# Designing an antibody Fv against an eL8-family ribosomal protein

The starting design was an antibody Fv, modelled against a ribosomal protein eL8/eL30/eS12/Gadd45 domain-containing protein from Mycoplasmatota.

Target: MKNKENILNVLGLSYRARKLVTGYDPVLRVLRANKVDLVFIASDASDRTKDTFSKKCFFYNVPVNYSFNCDELSNSLGKKLVKIVAVCDKGFYSVINKLIEVN

Starting design: VH: EVQLQQSGPELEKPGASVKISCMASGYTFTLSNMNWVKQSNGKSLEWIGNILTGSGRIRYNQKFKDKATLTVDKSSSTAYMQLKSLTSEDSAVYYCARFIFDDETDDADVYWGQGTSVTVSS VL: DIVMTQSPATLSVTPGDRVSLSCRASQSILSFLHWYQQKSHESPRLLIKYATESVIPSRFSGSGSGSDFTLSINSVEPEDVGVYYCQNLWETPYTFGSGTKLEIK

Backbone model:
Amino acid sequence: MKNKENILNVLGLSYRARKLVTGYDPVLRVLRANKVDLVFIASDASDRTKDTFSKKCFFYNVPVNYSFNCDELSNSLGKKLVKIVAVCDKGFYSVINKLIEVN
Amino acid sequence: EVQLQQSGPELEKPGASVKISCMASGYTFTLSNMNWVKQSNGKSLEWIGNILTGSGRIRYNQKFKDKATLTVDKSSSTAYMQLKSLTSEDSAVYYCARFIFDDETDDADVYWGQGTSVTVSS
Amino acid sequence: DIVMTQSPATLSVTPGDRVSLSCRASQSILSFLHWYQQKSHESPRLLIKYATESVIPSRFSGSGSGSDFTLSINSVEPEDVGVYYCQNLWETPYTFGSGTKLEIK
């Protein structure tokens, strides 16, 4: 993926704008509330985590991206041990999705 | 009992539009992910797209994004698929398939309608 | 798009046989695969969800994960005649395999 740095930068901006939700339980809550436009699951997340969130995202019609590992996601947000990220804003989703598709 | 009743067979001319209905019963309609599938020549299955019946959130197969439009009417528990600009390539049996998911138990199921035959005369 | 390759295209069997149907994905889909049975002039029905979870008891079982999946029929009965499809549930489009037709000799 050639636009990885640009995507991570937009995630950082989205986080500072309070348009991201991170963590297992918080992301489940916003998925159930239909507030999520895109989920990132760390490529090195456990199979159980990938299974759980991929099933929920499938059902809620939320696209999933697996292209980033835990370190990449965590560093982009200035956090540690970030394995699940939910984008909860259509504007930021649109920008990110355009970067994914152009790559 | 979960049941899906689709509208009857359609015979159309090239260039026309058709709207297929899929009426659901036997489960809370707004807790479904309604999928649409094309079956050509009685064998080939193609996923068209799906619609989350509670929120209206839709995903399309890119191949069908300019052909099909998915909608729901919560008051009648009915999902619809409109096919536009029909050609002979659109002649097929179209199914609705209701994906049900219990978010508490992660239990899932899939129920299919009886199919709607669409024939486009050339 | 994820390509789902089913083999064989047709399987001719004798009642009582144990048979296996193959489905291979062009990339890993973990266990995100459903198996369906479609009898003549009927709509498909779900047999196996998420690669291994049987919906209908007993003779049908699913196995595999990643990119290689198998549907096993313990002891084929005449009513099992039909076409069997696998479907990718990992990412859109949620593609189907081309099917395996099961027939009685």

H: and L: mark the binder's heavy and light chains, and residues without a prefix belong to the target. Numbering is sequential along each chain rather than by an antibody scheme.

The Fv sat across a target helix and the neighbouring loops. The light chain covered K50, D51, S54 and K55, and both chains surrounded F58. The heavy chain met F59, Y60 and N61 and formed salt bridges with R32, D37 and K56.

Every structure and every effect on binding below came from a computational prediction, not a measurement. Each round mutated the parent, meaning the best design so far, and was compared with it.

## 1. L:E91Q

L:E91Q left the Fv a stronger predicted binder. Neither the glutamate nor the glutamine at this CDR-L3 position kept steady contact with the target. Elsewhere, the salt bridges from H:R57 to D37 and from H:D103 to K56 disappeared. The mutation removed a negative charge with little change in size, but the contacts did not explain the gain. The variant became the parent.

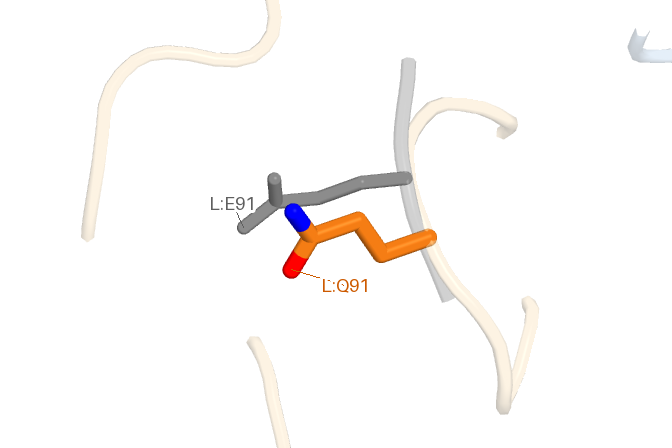
L:E91Q, with no target residue near enough to draw; close-ups show the old side chain in gray, the new in orange and target residues in blue. These views use one predicted model apiece and draw its polar contacts as dashes; the discussion ignores those that don't recur across predictions.

## 2. L:Y50Q

Here L:Y50Q sharply lowered predicted binding. The CDR-L2 tyrosine had rested against K55 on the target helix, and glutamine still reached that lysine. An aromatic ring offers a broad face to lysine's long carbon chain and charged tip, which a flexible amide probably could not match. Heavy-chain contacts also shifted, with H:N33 letting go of F59. The parent was kept.

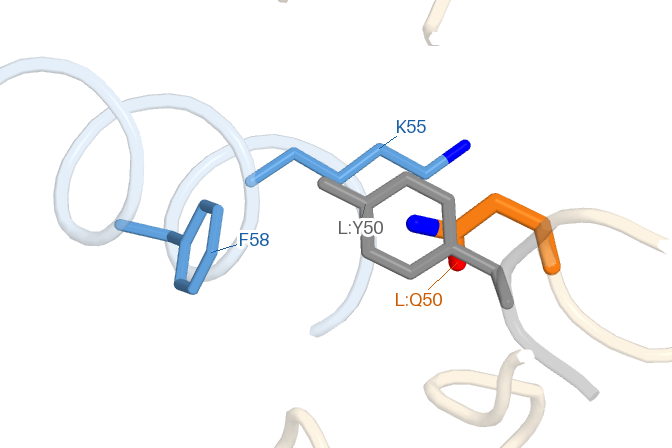
L:Y50Q beside target K55 and F58.

## 3. L:Y50V

Modelled engagement of the target by the L:Y50V variant waned steeply. Valine also touched K55, although the nearby L:E53 lost its salt bridge to that lysine. A polar and a nonpolar replacement had now both kept the contact and fared badly, suggesting that the ring's size and shape mattered. Tyrosine stayed.

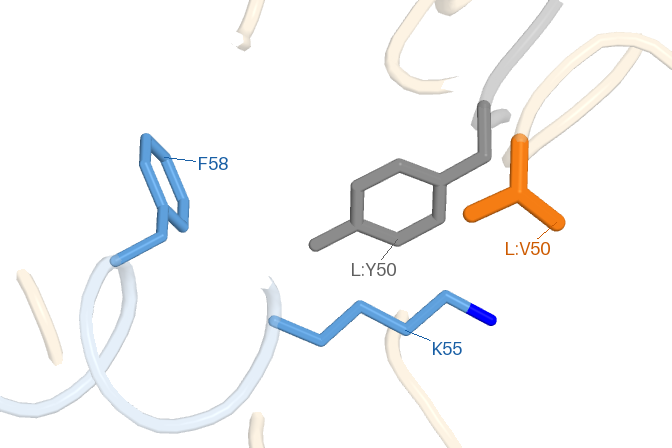
L:Y50V with target K55 and F58.

## 4. L:F32Y

L:F32Y made the Fv a far weaker binder in the prediction. In CDR-L1, phenylalanine had lain against S54 and K55. The tyrosine variant could not be placed reliably on the target, so its contacts were unknown. Tyrosine adds only a hydroxyl, but that group needs room and a hydrogen-bond partner, and this site may have lacked either. The mutation was dropped.

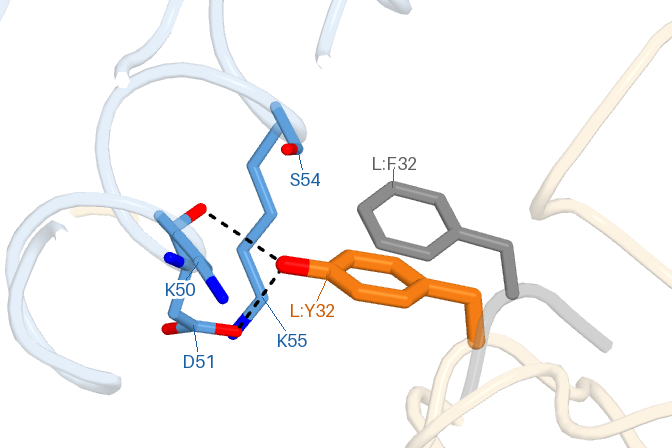
L:F32Y near target K50, D51, S54 and K55.

## 5. H:L52Y

Here H:L52Y raised computed binding. Leucine in CDR-H2 had touched F59, Y60 and N61, where the helix gives way to a loop, and tyrosine kept the same partners. Its larger, flatter side chain plausibly fitted this partly aromatic surface better. Around it, H:G54 gained a backbone hydrogen bond to N34, H:N33 gained one to the backbone of F58, and H:R57 recovered its salt bridge with D37. This became the new parent.

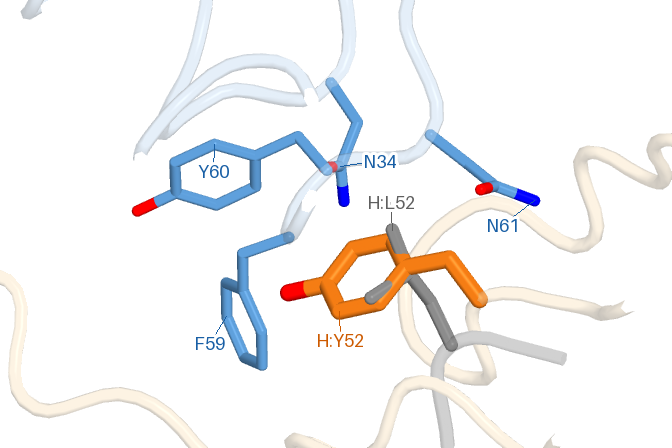
H:L52Y among target N34, F59, Y60 and N61.

## 6. H:S32P

Predicted engagement by the H:S32P variant fell steeply. The CDR-H1 serine had only grazed F59, and proline made no lasting contact. So small a loss hardly accounted for the result. Proline restricts the backbone and removes its amide hydrogen, so it may have disturbed a loop whose next residue, H:N33, bonded to the target. Serine was retained.

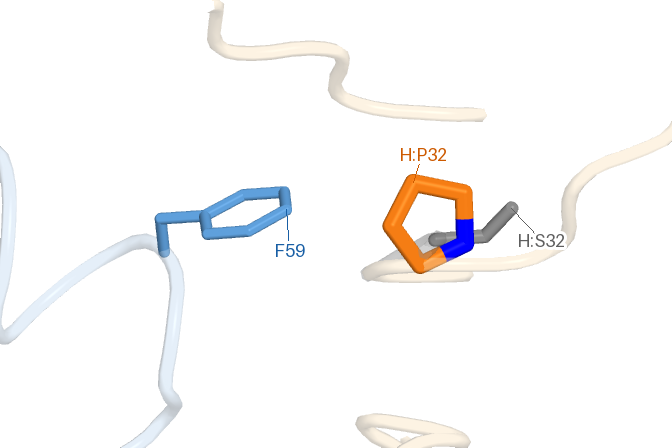
H:S32P next to target F59.

## 7. H:G54K

H:G54K left the Fv about an equally good binder by prediction. The CDR-H2 glycine had made a backbone hydrogen bond to N34 in a target loop, whereas lysine merely brushed that residue. The bond was apparently dispensable, and the long side chain may have pointed into solvent. The parent did not change.

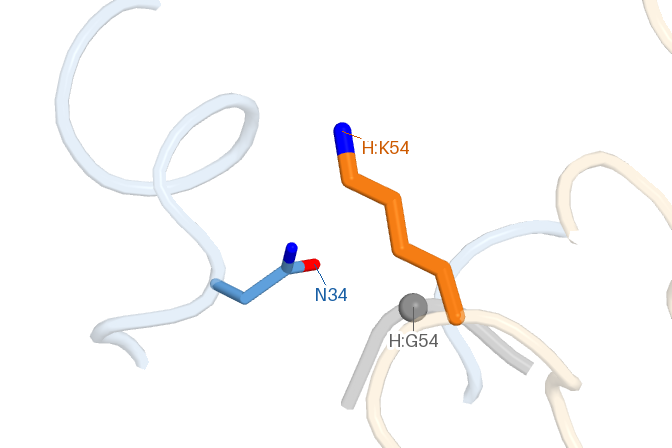
H:G54K beside target N34.

## 8. H:R57P

Here H:R57P lowered modelled binding. This CDR-H2 arginine had formed a salt bridge with D37, hydrogen-bonded to the backbone of V36 and lain against N61. Proline kept only the position's backbone hydrogen bond to N61, and the contact between H:D103 and Y60 loosened too. Arginine's reach and charge seemed worth having despite the like charge of K90 nearby, although proline's rigidity could also have contributed. Arginine stayed.

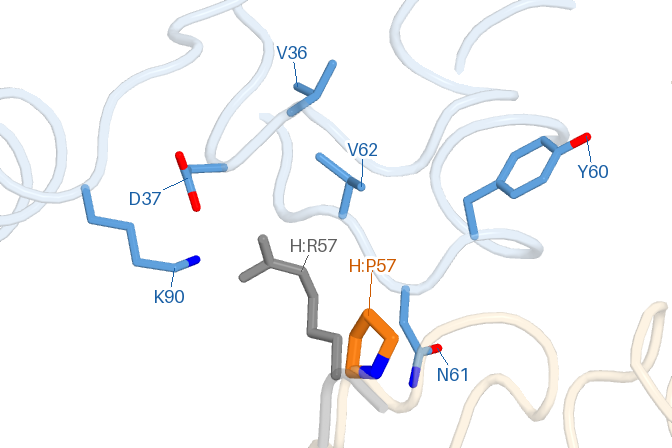
H:R57P with target V36, D37, N61 and K90 among its neighbours.

## 9. H:Y52M

Computed engagement by the H:Y52M variant waned. Methionine touched F59, Y60 and N61, as tyrosine had, but the bond from H:G54 to N34 and the salt bridge from H:D103 to K56 were lost. Both leucine and methionine had now trailed tyrosine, which suggested that hydrophobicity alone was insufficient and that the ring or its hydroxyl helped. The parent was kept.

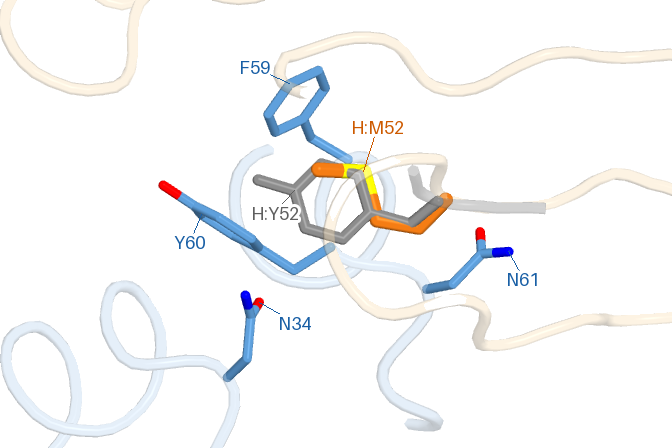
H:Y52M facing target N34, F59, Y60 and N61.

## 10. L:L89F

With L:L89F, the Fv was expected to bind about as well as its parent. Leucine and phenylalanine in CDR-L3 both lay against F58. L:W90 gained contact with S54, while L:E53 lost its salt bridge with K55. Either hydrophobic side chain seemed adequate for covering F58, and leucine was carried forward.

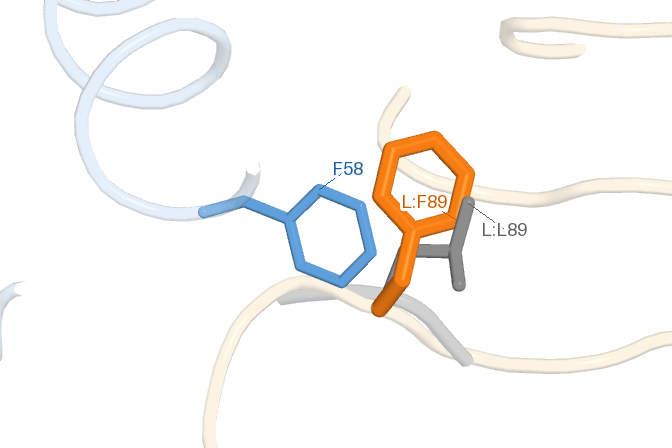
L:L89F against target F58.

## 11. H:N33I, H:F101P and H:A108V

Together, H:N33I, H:F101P and H:A108V raised predicted binding. In CDR-H1, H:N33 had hydrogen-bonded to N61 and to the backbone of F58 and F59; isoleucine exchanged these bonds for close packing against F59 and N61. In CDR-H3, H:F101 had spanned K55, K56 and F59, whereas proline touched only F59. Also in CDR-H3, H:A108 had no steady partner, and valine just reached F58 and F59. Elsewhere, H:Y52 lost contact with F59, and L:L30 and L:W90 gained contact with D51 and S54, respectively.

A snugger nonpolar cover for F59 was one plausible explanation, and proline may have stiffened its loop. No mutation was tested alone, so none could be credited individually. All three entered the new parent.

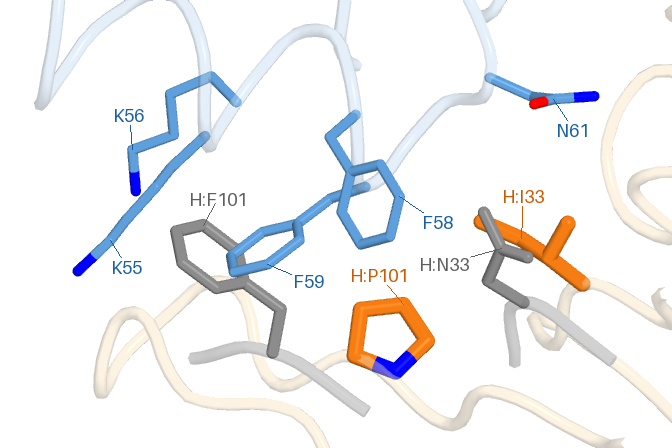
H:N33I and H:F101P with target K55, K56, F58, F59 and N61.

## 12. H:G54A

Modelled engagement by the H:G54A variant persisted essentially unchanged. In this parent, glycine made only glancing contact with N34, and alanine did the same. As with lysine earlier, a side chain could apparently be accommodated here without benefit. Glycine remained.

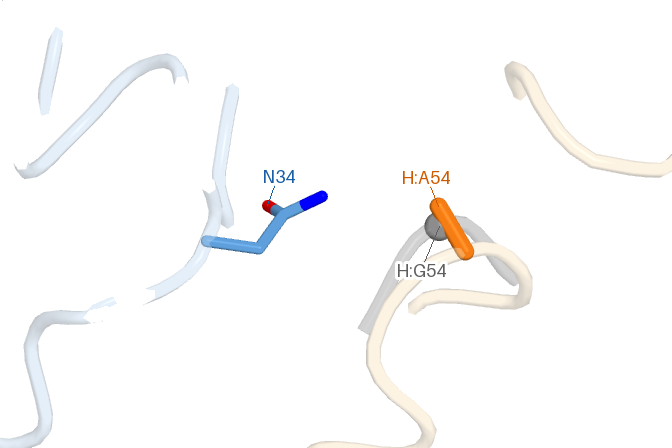
H:G54A near target N34.

## 13. H:T53P

H:T53P left the Fv a much weaker predicted binder. Neither residue at this CDR-H2 position held any steady target contact. Yet in CDR-H3, H:D103 lost its salt bridge with R32 and its hydrogen bonds to K56 and Y60, while H:E104 gained a salt bridge with K56. Proline may have reshaped the backbone beside H:Y52 and shifted how the heavy chain sat. The mutation was discarded.

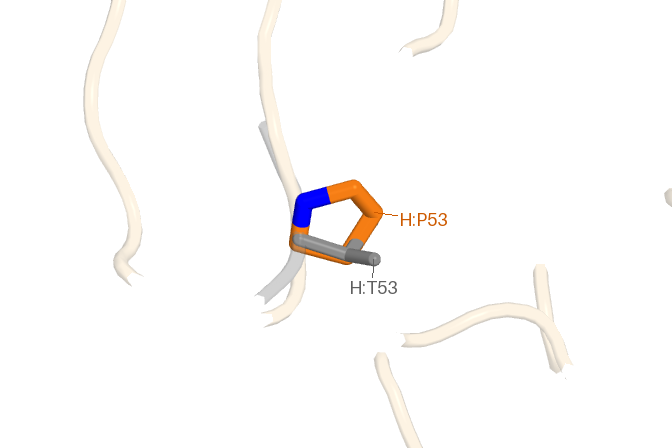
H:T53P, with no target residue close enough to show.

## 14. H:G54N

Here H:G54N lowered computed binding. Asparagine formed a hydrogen bond with N34, which glycine had only skimmed, and L:W90 moved its contact from S54 to K50. Since lysine and alanine had been tolerated, side-chain bulk was an unlikely cause. The new bond may have favored a slightly poorer seating, but the contacts left this unsettled. The parent was kept.

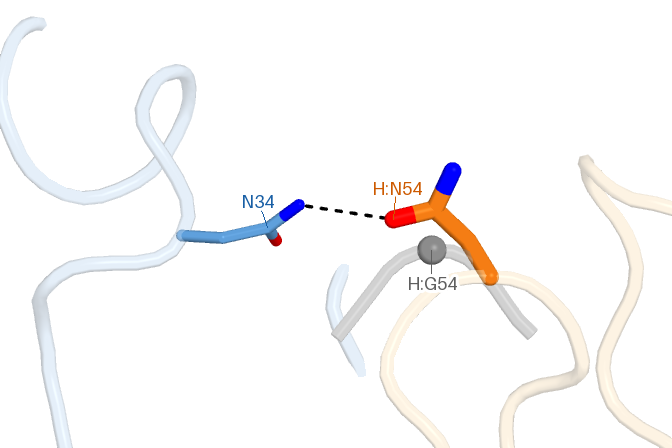
H:G54N alongside target N34.

## 15. H:Y52W, H:D103K and L:L89V

Predicted engagement by the variant combining H:Y52W, H:D103K and L:L89V dropped sharply. No trustworthy bound arrangement emerged, so only the old contacts could be read. H:Y52 had touched Y60 and N61, and L:L89 had touched F58. H:D103 had formed salt bridges with R32 and K56 and a hydrogen bond with Y60.

Placing lysine between positive target residues was an obvious suspect. However, tryptophan might have crowded its site, and valine might have left a gap beside F58, so the blame could not be assigned. None was carried forward.

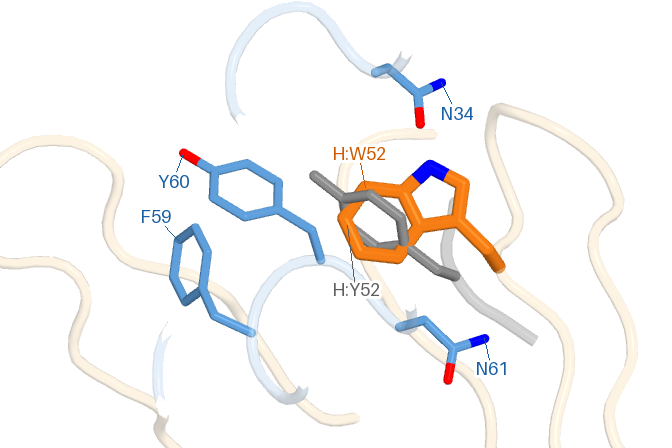
H:Y52W with target N34, F59, Y60 and N61.

## What the predictions favored for this target

The best design came from round 11 and carried L:E91Q, H:L52Y, H:N33I, H:F101P and H:A108V. It was predicted to bind far better than the starting Fv, with a confidently modelled interface in which L:Q91 now touched Y66.

Final design: VH: EVQLQQSGPELEKPGASVKISCMASGYTFTLSIMNWVKQSNGKSLEWIGNIYTGSGRIRYNQKFKDKATLTVDKSSSTAYMQLKSLTSEDSAVYYCARFIPDDETDDVDVYWGQGTSVTVSS VL: DIVMTQSPATLSVTPGDRVSLSCRASQSILSFLHWYQQKSHESPRLLIKYATESVIPSRFSGSGSGSDFTLSINSVEPEDVGVYYCQNLWQTPYTFGSGTKLEIK

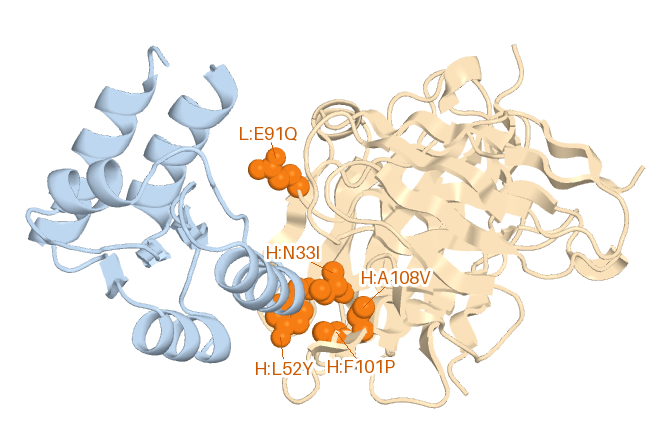
The final complex, with the target in pale blue, the binder in pale orange and the side chains that differ from the start as orange spheres.

The predictions favored aromatic side chains at key places along the target helix: phenylalanine at L:32 against D51, S54 and K55, tyrosine at L:50 against K55, and tyrosine at H:52 against Y60 and N61. F58 was covered by H:F99, L:Y94 and either leucine or phenylalanine at L:89. Around F59, H:I33, H:P101 and H:V108 were favored as a set.

Complementary charges bordered this core. Arginine at H:57, facing D37, was preferred to proline. H:D103 paired with R32 and K56, and H:D106 with K56, though neither aspartate was tested alone. At L:91, neutral glutamine was preferred to glutamate.

The predictions argued against tyrosine at L:32, smaller non-aromatic residues at L:50, leucine or methionine at H:52, and proline at H:32, H:53 or H:57. H:54 accepted glycine, alanine or lysine, but asparagine was disfavored despite its added hydrogen bond.